Substitutions in a minibinder against TodT

Our target is the response regulator protein TodT from Endozoicomonas arenosclerae.

Here is the target sequence: MNHTYDTAVYLFEQDSGISGTIAQLCEEKSIGLHRYHSEEELVLAIQEQKPFCIILASDVPKTNTLMLLEKLKKIPVIILGKHSDVSSAVATIKAGAIDYIEKPVVYGRLAEHFNQLLKQLAPA

And here is the starting minibinder, 66 residues long: SLNGGIRVGRARLPDEDYEYHLVYDEREREYYVLRKNRKTGSLSLLPFDPDEEPDPDLRRLWRRIQ

A model of the two together, with the target as the first chain:
Amino acid sequence: MNHTYDTAVYLFEQDSGISGTIAQLCEEKSIGLHRYHSEEELVLAIQEQKPFCIILASDVPKTNTLMLLEKLKKIPVIILGKHSDVSSAVATIKAGAIDYIEKPVVYGRLAEHFNQLLKQLAPA
Amino acid sequence: SLNGGIRVGRARLPDEDYEYHLVYDEREREYYVLRKNRKTGSLSLLPFDPDEEPDPDLRRLWRRIQ
Repeated sequence: MNHTYDTAVYLFEQDSGISGTIAQLCEEKSIGLHRYHSEEELVLAIQEQKPFCIILASDVPKTNTLMLLEKLKKIPVIILGKHSDVSSAVATIKAGAIDYIEKPVVYGRLAEHFNQLLKQLAPA
Repeated sequence: SLNGGIRVGRARLPDEDYEYHLVYDEREREYYVLRKNRKTGSLSLLPFDPDEEPDPDLRRLWRRIQ
């Protein structure tokens, strides 16, 4: 049995400002970051190597976020979504996301999640 | 916006600390309240039974959106 997962975040987000903020957070915590720009790229990457966390924007065109969440059950997934989009927040949480974070208030809650997930890796 | 069978009421309660949104899951045929802490942005998805809800503010919200 091997557990050769990298401490890496996979990011699916089109906005360069948000992606840059997340990249800064990952750098500050010494977490690898891999960005994907299509659902197909993301799914193939997960099949090759599972990340410690996925950050998934719910407002990317031509993406079925709920179906994608269903495929990601063993990996912590954080949804980034529009402010006051209540139906998306409820639907994604019920589908298994560990949190739904409203744009643009992304940094603080993400940092808290990263700290919690990193603690779960410590028993190595 | 994602649907997933979720219908959202439009009523909001006057509350300094929380935003409340009544939601209905069409697939489960169940009601929920999404509660957002205004200071932290924390979200809580709380079960809601219109017949048994003890919170009078939520009961008023339910009656307003019928």

Every structure and binding effect I describe is a computed estimate that would need confirming by experiment.

We begin with Ile6Glu/Leu45Gln, which I'd call a heavy loser for predicted binding. In the parent, meaning the best design so far, binder Ile6 sits on the first strand against target Ser87, Val90 and Ala91, while Leu45, on the fourth strand, rests on target Val90 and Lys94. The variant cannot be placed on the target with any confidence. Polar side chains probably make poor partners for this largely nonpolar stretch of helix, though I can't divide the blame between them.

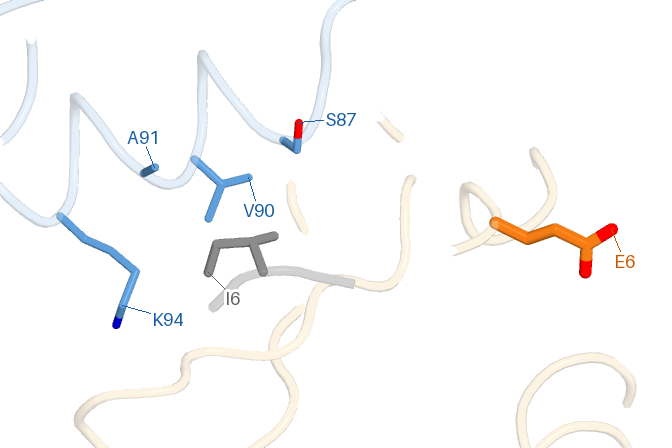
Ile6Glu laid onto the parent's pose near target Ser87, Val90, Ala91 and Lys94, with the old side chain gray, the new one orange and target residues blue. Dashes in these pictures mark polar contacts in a single prediction; the text counts only contacts that most of the models share.

The predicted outcome of Ser1Leu/Lys36Asn is a large loss of binding. The parent's Ser1, at the tip of the amino-terminal loop, hydrogen bonds to target Asp85 and Ser87, and its Lys36, on the third strand, forms a salt bridge with target Glu102. Leucine has no hydroxyl and asparagine has no charge, so either change could matter, but there is no reliable model of this complex to inspect.

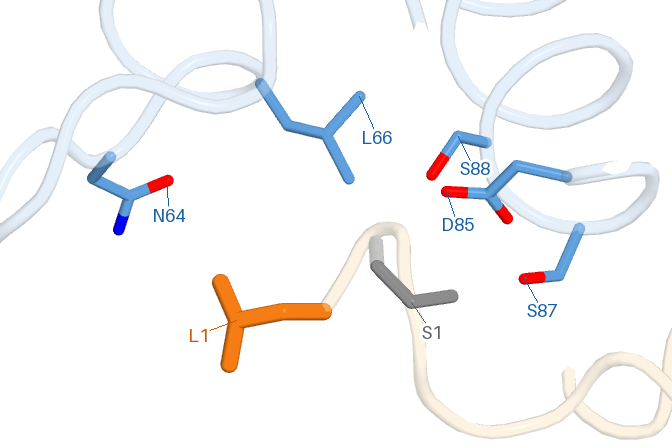
Ser1Leu laid onto the parent's pose, with target Asn64, Leu66, Asp85, Ser87 and Ser88.

With Asp25Ile, binding is expected to decrease relative to the parent. Binder Asp25, on the second strand, lies against target Lys94 and pairs with its positive charge. Isoleucine still touches Lys94 and also reaches target Val90, but the salt bridge is gone, as are some hydrogen bonds from the binder's amino-terminal loop. My inference is that extra nonpolar contact here doesn't repay the lost charge pair.

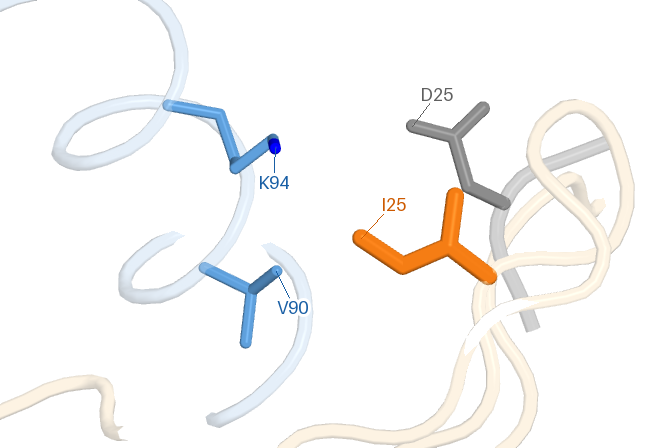
Asp25Ile beside target Val90 and Lys94.

Still working from the starting design, I'd call Ser42Ala/Ser44Val a winner for predicted binding. Both positions lie on the binder's fourth strand. Residue 42 only grazes target Arg109, before and after, and residue 44 makes no lasting contact in either form, so the contacts don't explain the gain. Valine generally suits strands and might steady this one, but that is conjecture. We carry both substitutions forward in a new parent.

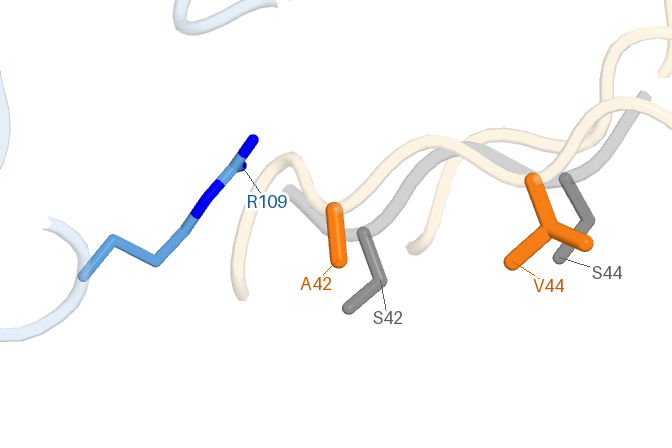
Ser42Ala/Ser44Val, shown with target Arg109.

The outcome of Leu2Arg is no real change in predicted binding. The parent's Leu2, in the amino-terminal loop, nestles against target Thr65, Leu66 and Ser88, and its backbone hydrogen bonds to target Ser87 and Ser88. Arginine holds none of these contacts, and the bond from binder Ser1 to target Asp85 goes too. This suggests they contribute less than the structure would lead us to think. The parent keeps its leucine.

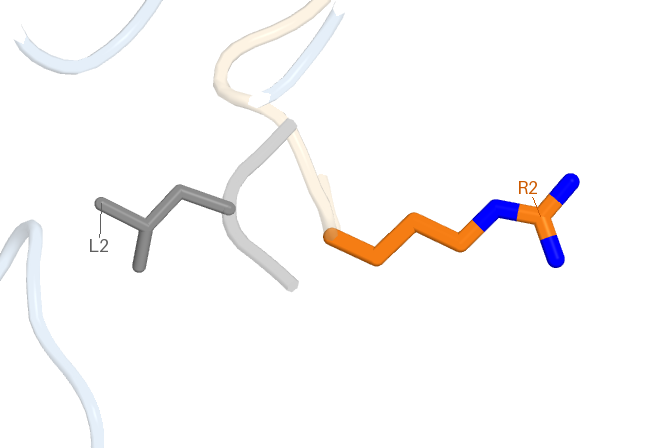
Leu2Arg, with the parent laid onto the new pose and no target residue close enough to draw.

When we consider Leu2Lys, binding is expected to stay level with the parent. Lysine gives up leucine's contacts and merely brushes target Leu66. Binder Ser1 again loses target Asp85, while binder Asn3 now settles against target Ser87. The loop may be flexible enough to rearrange around a charged side chain at little cost. We stay with the same parent.

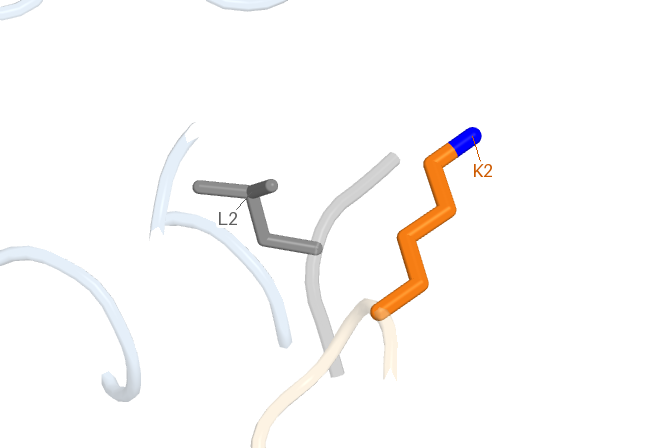
Leu2Lys, with the parent laid onto the new pose and no target residue within drawing range.

I'd call Leu34Arg/Thr40Ser a loser for predicted binding, and by a wide margin. In the parent, Leu34 on the third strand presses against target Val90, whereas Thr40, in a loop, only skims target Arg109. No trustworthy pose emerges for the variant. I suspect the arginine, which would bring a long, charged side chain into a nonpolar contact, although the pair doesn't isolate it.

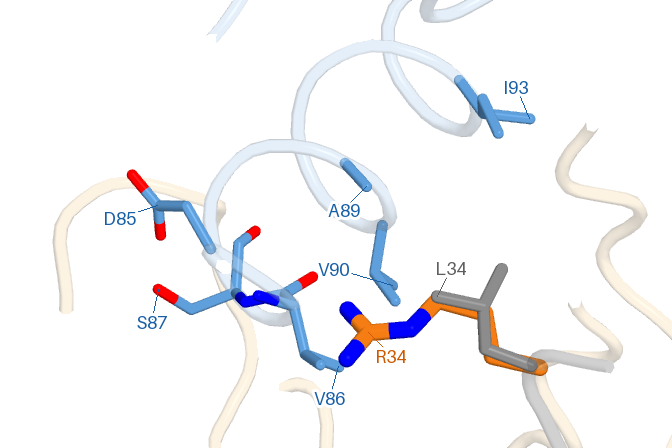
Leu34Arg laid onto the parent's pose, near target residues including Val86, Val90 and Ile93.

For Asp25Gln/Lys36Asp, the computed outcome is a severe loss of binding. Binder Asp25 had its salt bridge to target Lys94, and binder Lys36 both paired with target Glu102 and hydrogen bonded to target His83. Glutamine removes the first charge, and aspartate reverses the second, which would set acid against acid. The variant's placement is uncertain, so spoiled charge matching is a reading I take from the parent's structure.

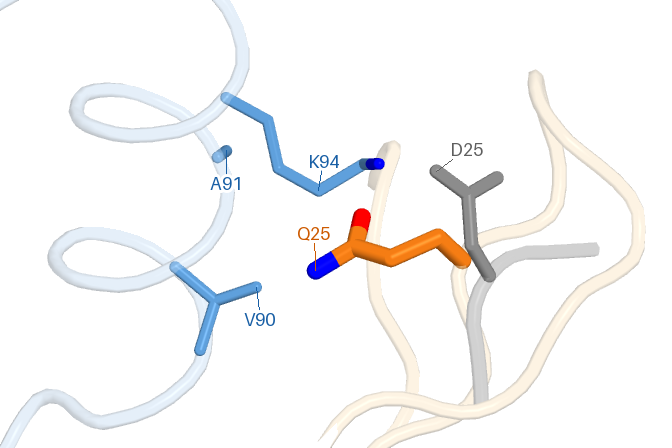
Asp25Gln laid onto the parent's pose, with target Val90, Ala91 and Lys94.

With Leu2Glu in place, binding is expected to remain about where the parent has it. Glutamate keeps only a glancing contact with target Leu66, and binder Ser1 lets go of target Asp85. Meanwhile binder Asn3 leans on target Ser87 and hydrogen bonds to Ser87 and Ser88, perhaps compensating. Position 2 thus appears to tolerate either charge without profiting from it, and the parent stands.

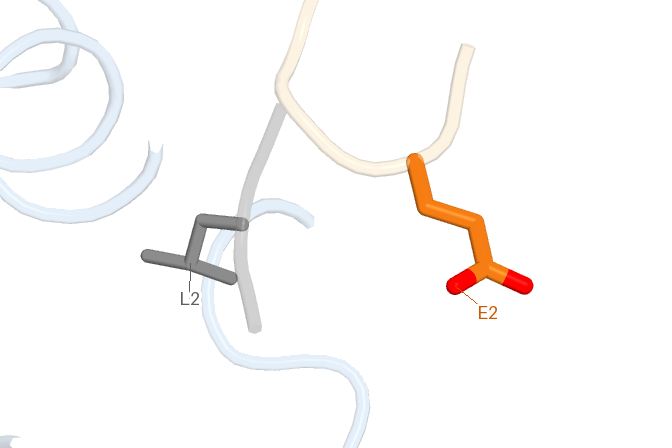
Leu2Glu, with the parent laid onto the new pose and no target residue near enough to show.

Gly41Glu/Leu45Ser is one I'd call a big loser for modelled binding. On the parent's fourth strand, the backbone of Gly41 hydrogen bonds to target Arg109, and Leu45 covers target Val90 and Lys94. The variant finds no dependable position on the target. Both polar replacements for Leu45 have come with large losses, which hints at a need for nonpolar bulk. Each had a companion, though, and here the backbone may also need glycine's freedom.

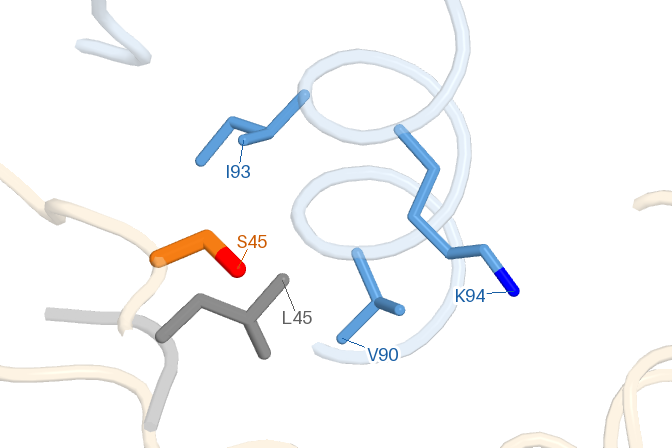
Leu45Ser with target Val90, Ile93 and Lys94.

The outcome of Leu2Ile/Tyr32Asp is a predicted gain in binding. Isoleucine preserves the contacts leucine made, backbone hydrogen bonds included. On the third strand, binder Tyr32 had lain along target Lys94 and hydrogen bonded to it, and aspartate now makes a salt bridge there. Binder Glu30 also pairs with that lysine, as binder Glu28 releases it. A more acidic setting for Lys94 plausibly helps, but neither substitution is tested alone. Both go into the new parent.

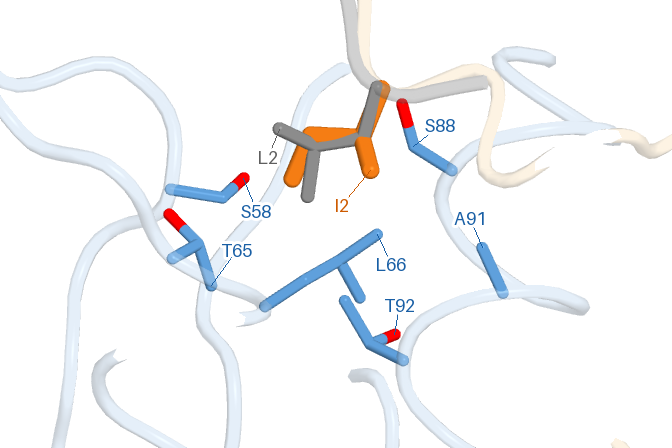
Leu2Ile among target Ser58, Thr65, Leu66, Ser88, Ala91 and Thr92.

Once we make Glu30Asp, binding is expected to hold level with this parent. Binder Glu30, on the third strand, reaches target Lys94 for a salt bridge, while aspartate, one methylene shorter, scarcely meets it. That bridge seems dispensable, possibly because binder Asp25 and Asp32 still engage the same lysine. We keep the glutamate.

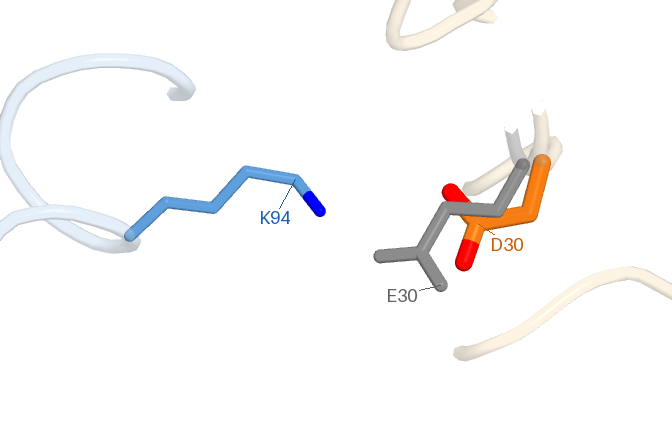
Glu30Asp beside target Lys94.

I'd call Ser1Ala/Ile6Met a loser for predicted binding. Alanine lacks the hydroxyl of binder Ser1, and the hydrogen bonds to target Asp85 and Ser87 disappear. Binder Ile6 had spanned target Ser87, Val90, Ala91 and Lys94, but methionine retains only Val90 and Ala91. The backbone of binder Ile2 also loses its bonds to target Ser87 and Ser88. This whole end of the binder seems to loosen, and either substitution could be responsible.

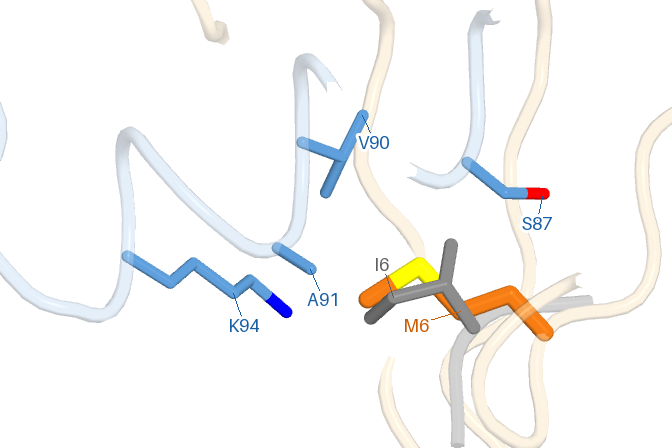
Ile6Met with target Ser87, Val90, Ala91 and Lys94.

The modelled result of Asn3Val/Lys36Pro is a steep loss of binding. Binder Asn3 hardly engaged the target, and valine there adds packing against target Leu66, Ser87 and Ala91. Proline, however, abandons the lysine's links to target His83 and Glu102. Binder Ile2 also slips off target Thr65 and Leu66, and binder Ser1 off target Asp85. I suspect the proline most, since it removes the charge and tends to disrupt strands, though Lys36 has only ever changed alongside another residue.

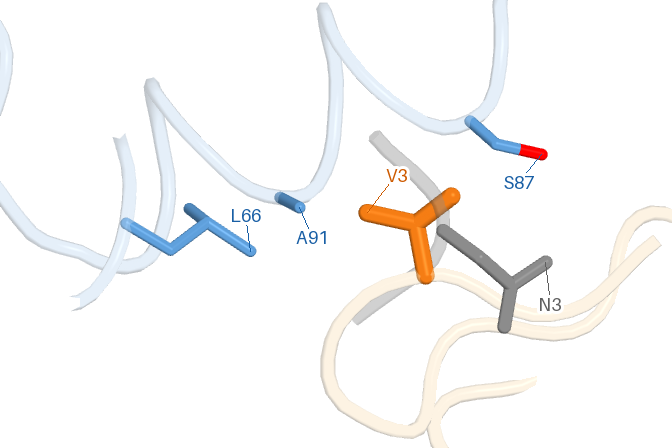
Asn3Val with target Leu66, Ser87 and Ala91.

Turning to Ile6Tyr, binding is expected to fall far below the parent's. Tyrosine still meets target Ser87, Val90 and Ala91, but no longer Lys94. Binder Ser1 loses its hydrogen bonds to target Asp85 and Ser87, and the bond between the backbones of binder Ile2 and target Ser88 breaks. Here a single substitution is responsible, and I infer that the ring fits poorly where the compact isoleucine sat, unsettling the neighboring loop.

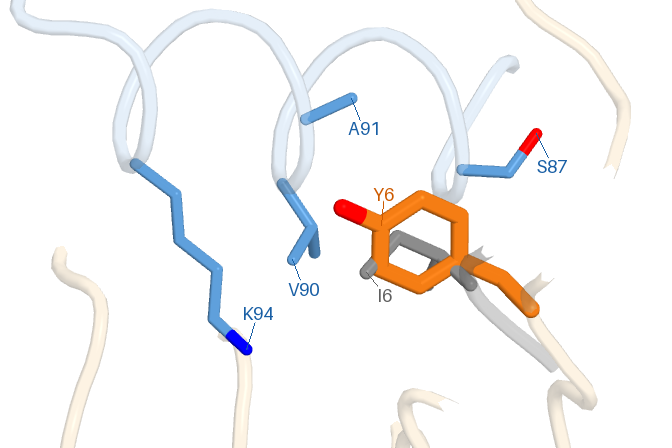
Ile6Tyr with target Ser87, Val90, Ala91 and Lys94.

As for Ser1Tyr, I'd call it a loser for computed binding. Tyrosine makes no persistent contact where serine bonded to target Asp85 and Ser87, and the backbone link between binder Ile2 and target Ser88 is lost again. The charged variants at position 2 gave up that link and the Asp85 bond at no evident cost, so serine's bond to target Ser87 may be the more valuable one.

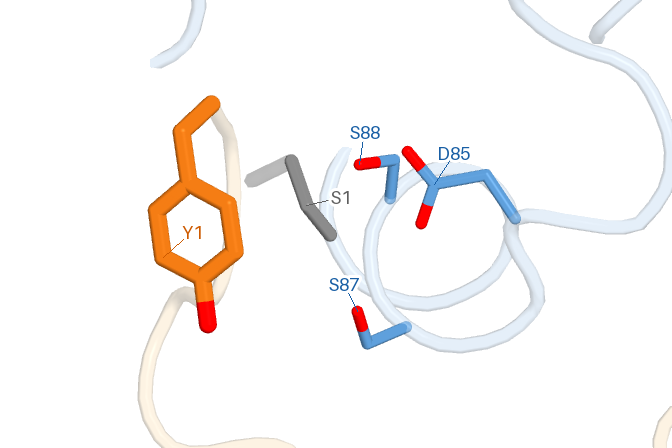
Ser1Tyr with target Asp85, Ser87 and Ser88.

The outcome of Ile65Val is a gain in predicted binding. This position lies in the binder's carboxy-terminal helix, and neither isoleucine nor valine stays in contact with the target. Removing a methylene group might alter how the binder packs internally, but the contacts offer no explanation. The substitution is carried forward.

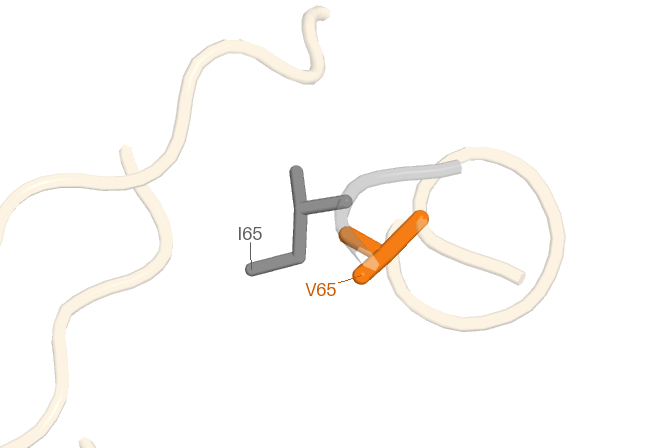
Ile65Val, with no target residue close enough to draw.

That variant is the best design overall, combining Leu2Ile/Tyr32Asp/Ser42Ala/Ser44Val/Ile65Val. It is predicted to bind far better than the starting design, and its interface is modelled with confidence.

Here is its sequence: SINGGIRVGRARLPDEDYEYHLVYDEREREYDVLRKNRKTGALVLLPFDPDEEPDPDLRRLWRRVQ

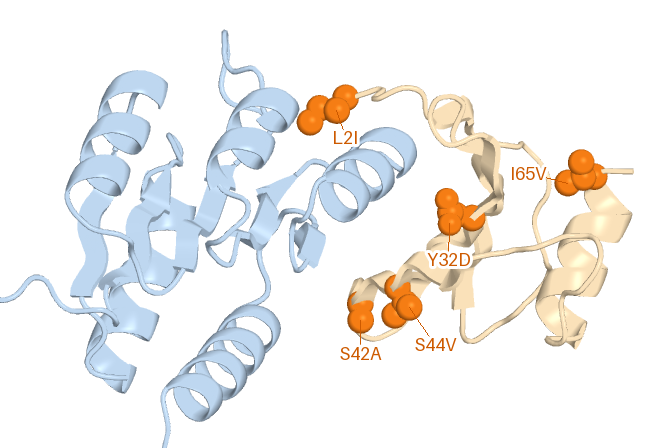
The whole final complex, with the target pale blue, the binder pale orange and the side chains that differ from the start as orange spheres.

So what does TodT want from a binder? The predictions favor a nonpolar sheet face against the target helix bearing Val86, Val90, Ala91 and Ile93, supplied here by binder Ile6, Val8, Val23, Leu34 and Leu45, with Leu43 meeting target Tyr100 nearby. Around that face they favor matched charges: acids at binder positions 25 and 32 for target Lys94, either glutamate or aspartate at 30, and lysine at 36 for target Glu102 and His83. The best design also keeps a small hydrogen-bonding serine at position 1 and a glycine at 41 whose backbone meets target Arg109, while position 2 is forgiving.

The predictions argue against an aromatic ring at position 1 or 6 and against removing the acid at 25. On the less direct evidence of paired substitutions, they also discourage polar or charged side chains at 6, 34 and 45, and any of the replacements tried for Lys36. Finally, they favor Ala42 and Val44 together, and Val65, so positions that make little or no contact with the target deserve a look as well.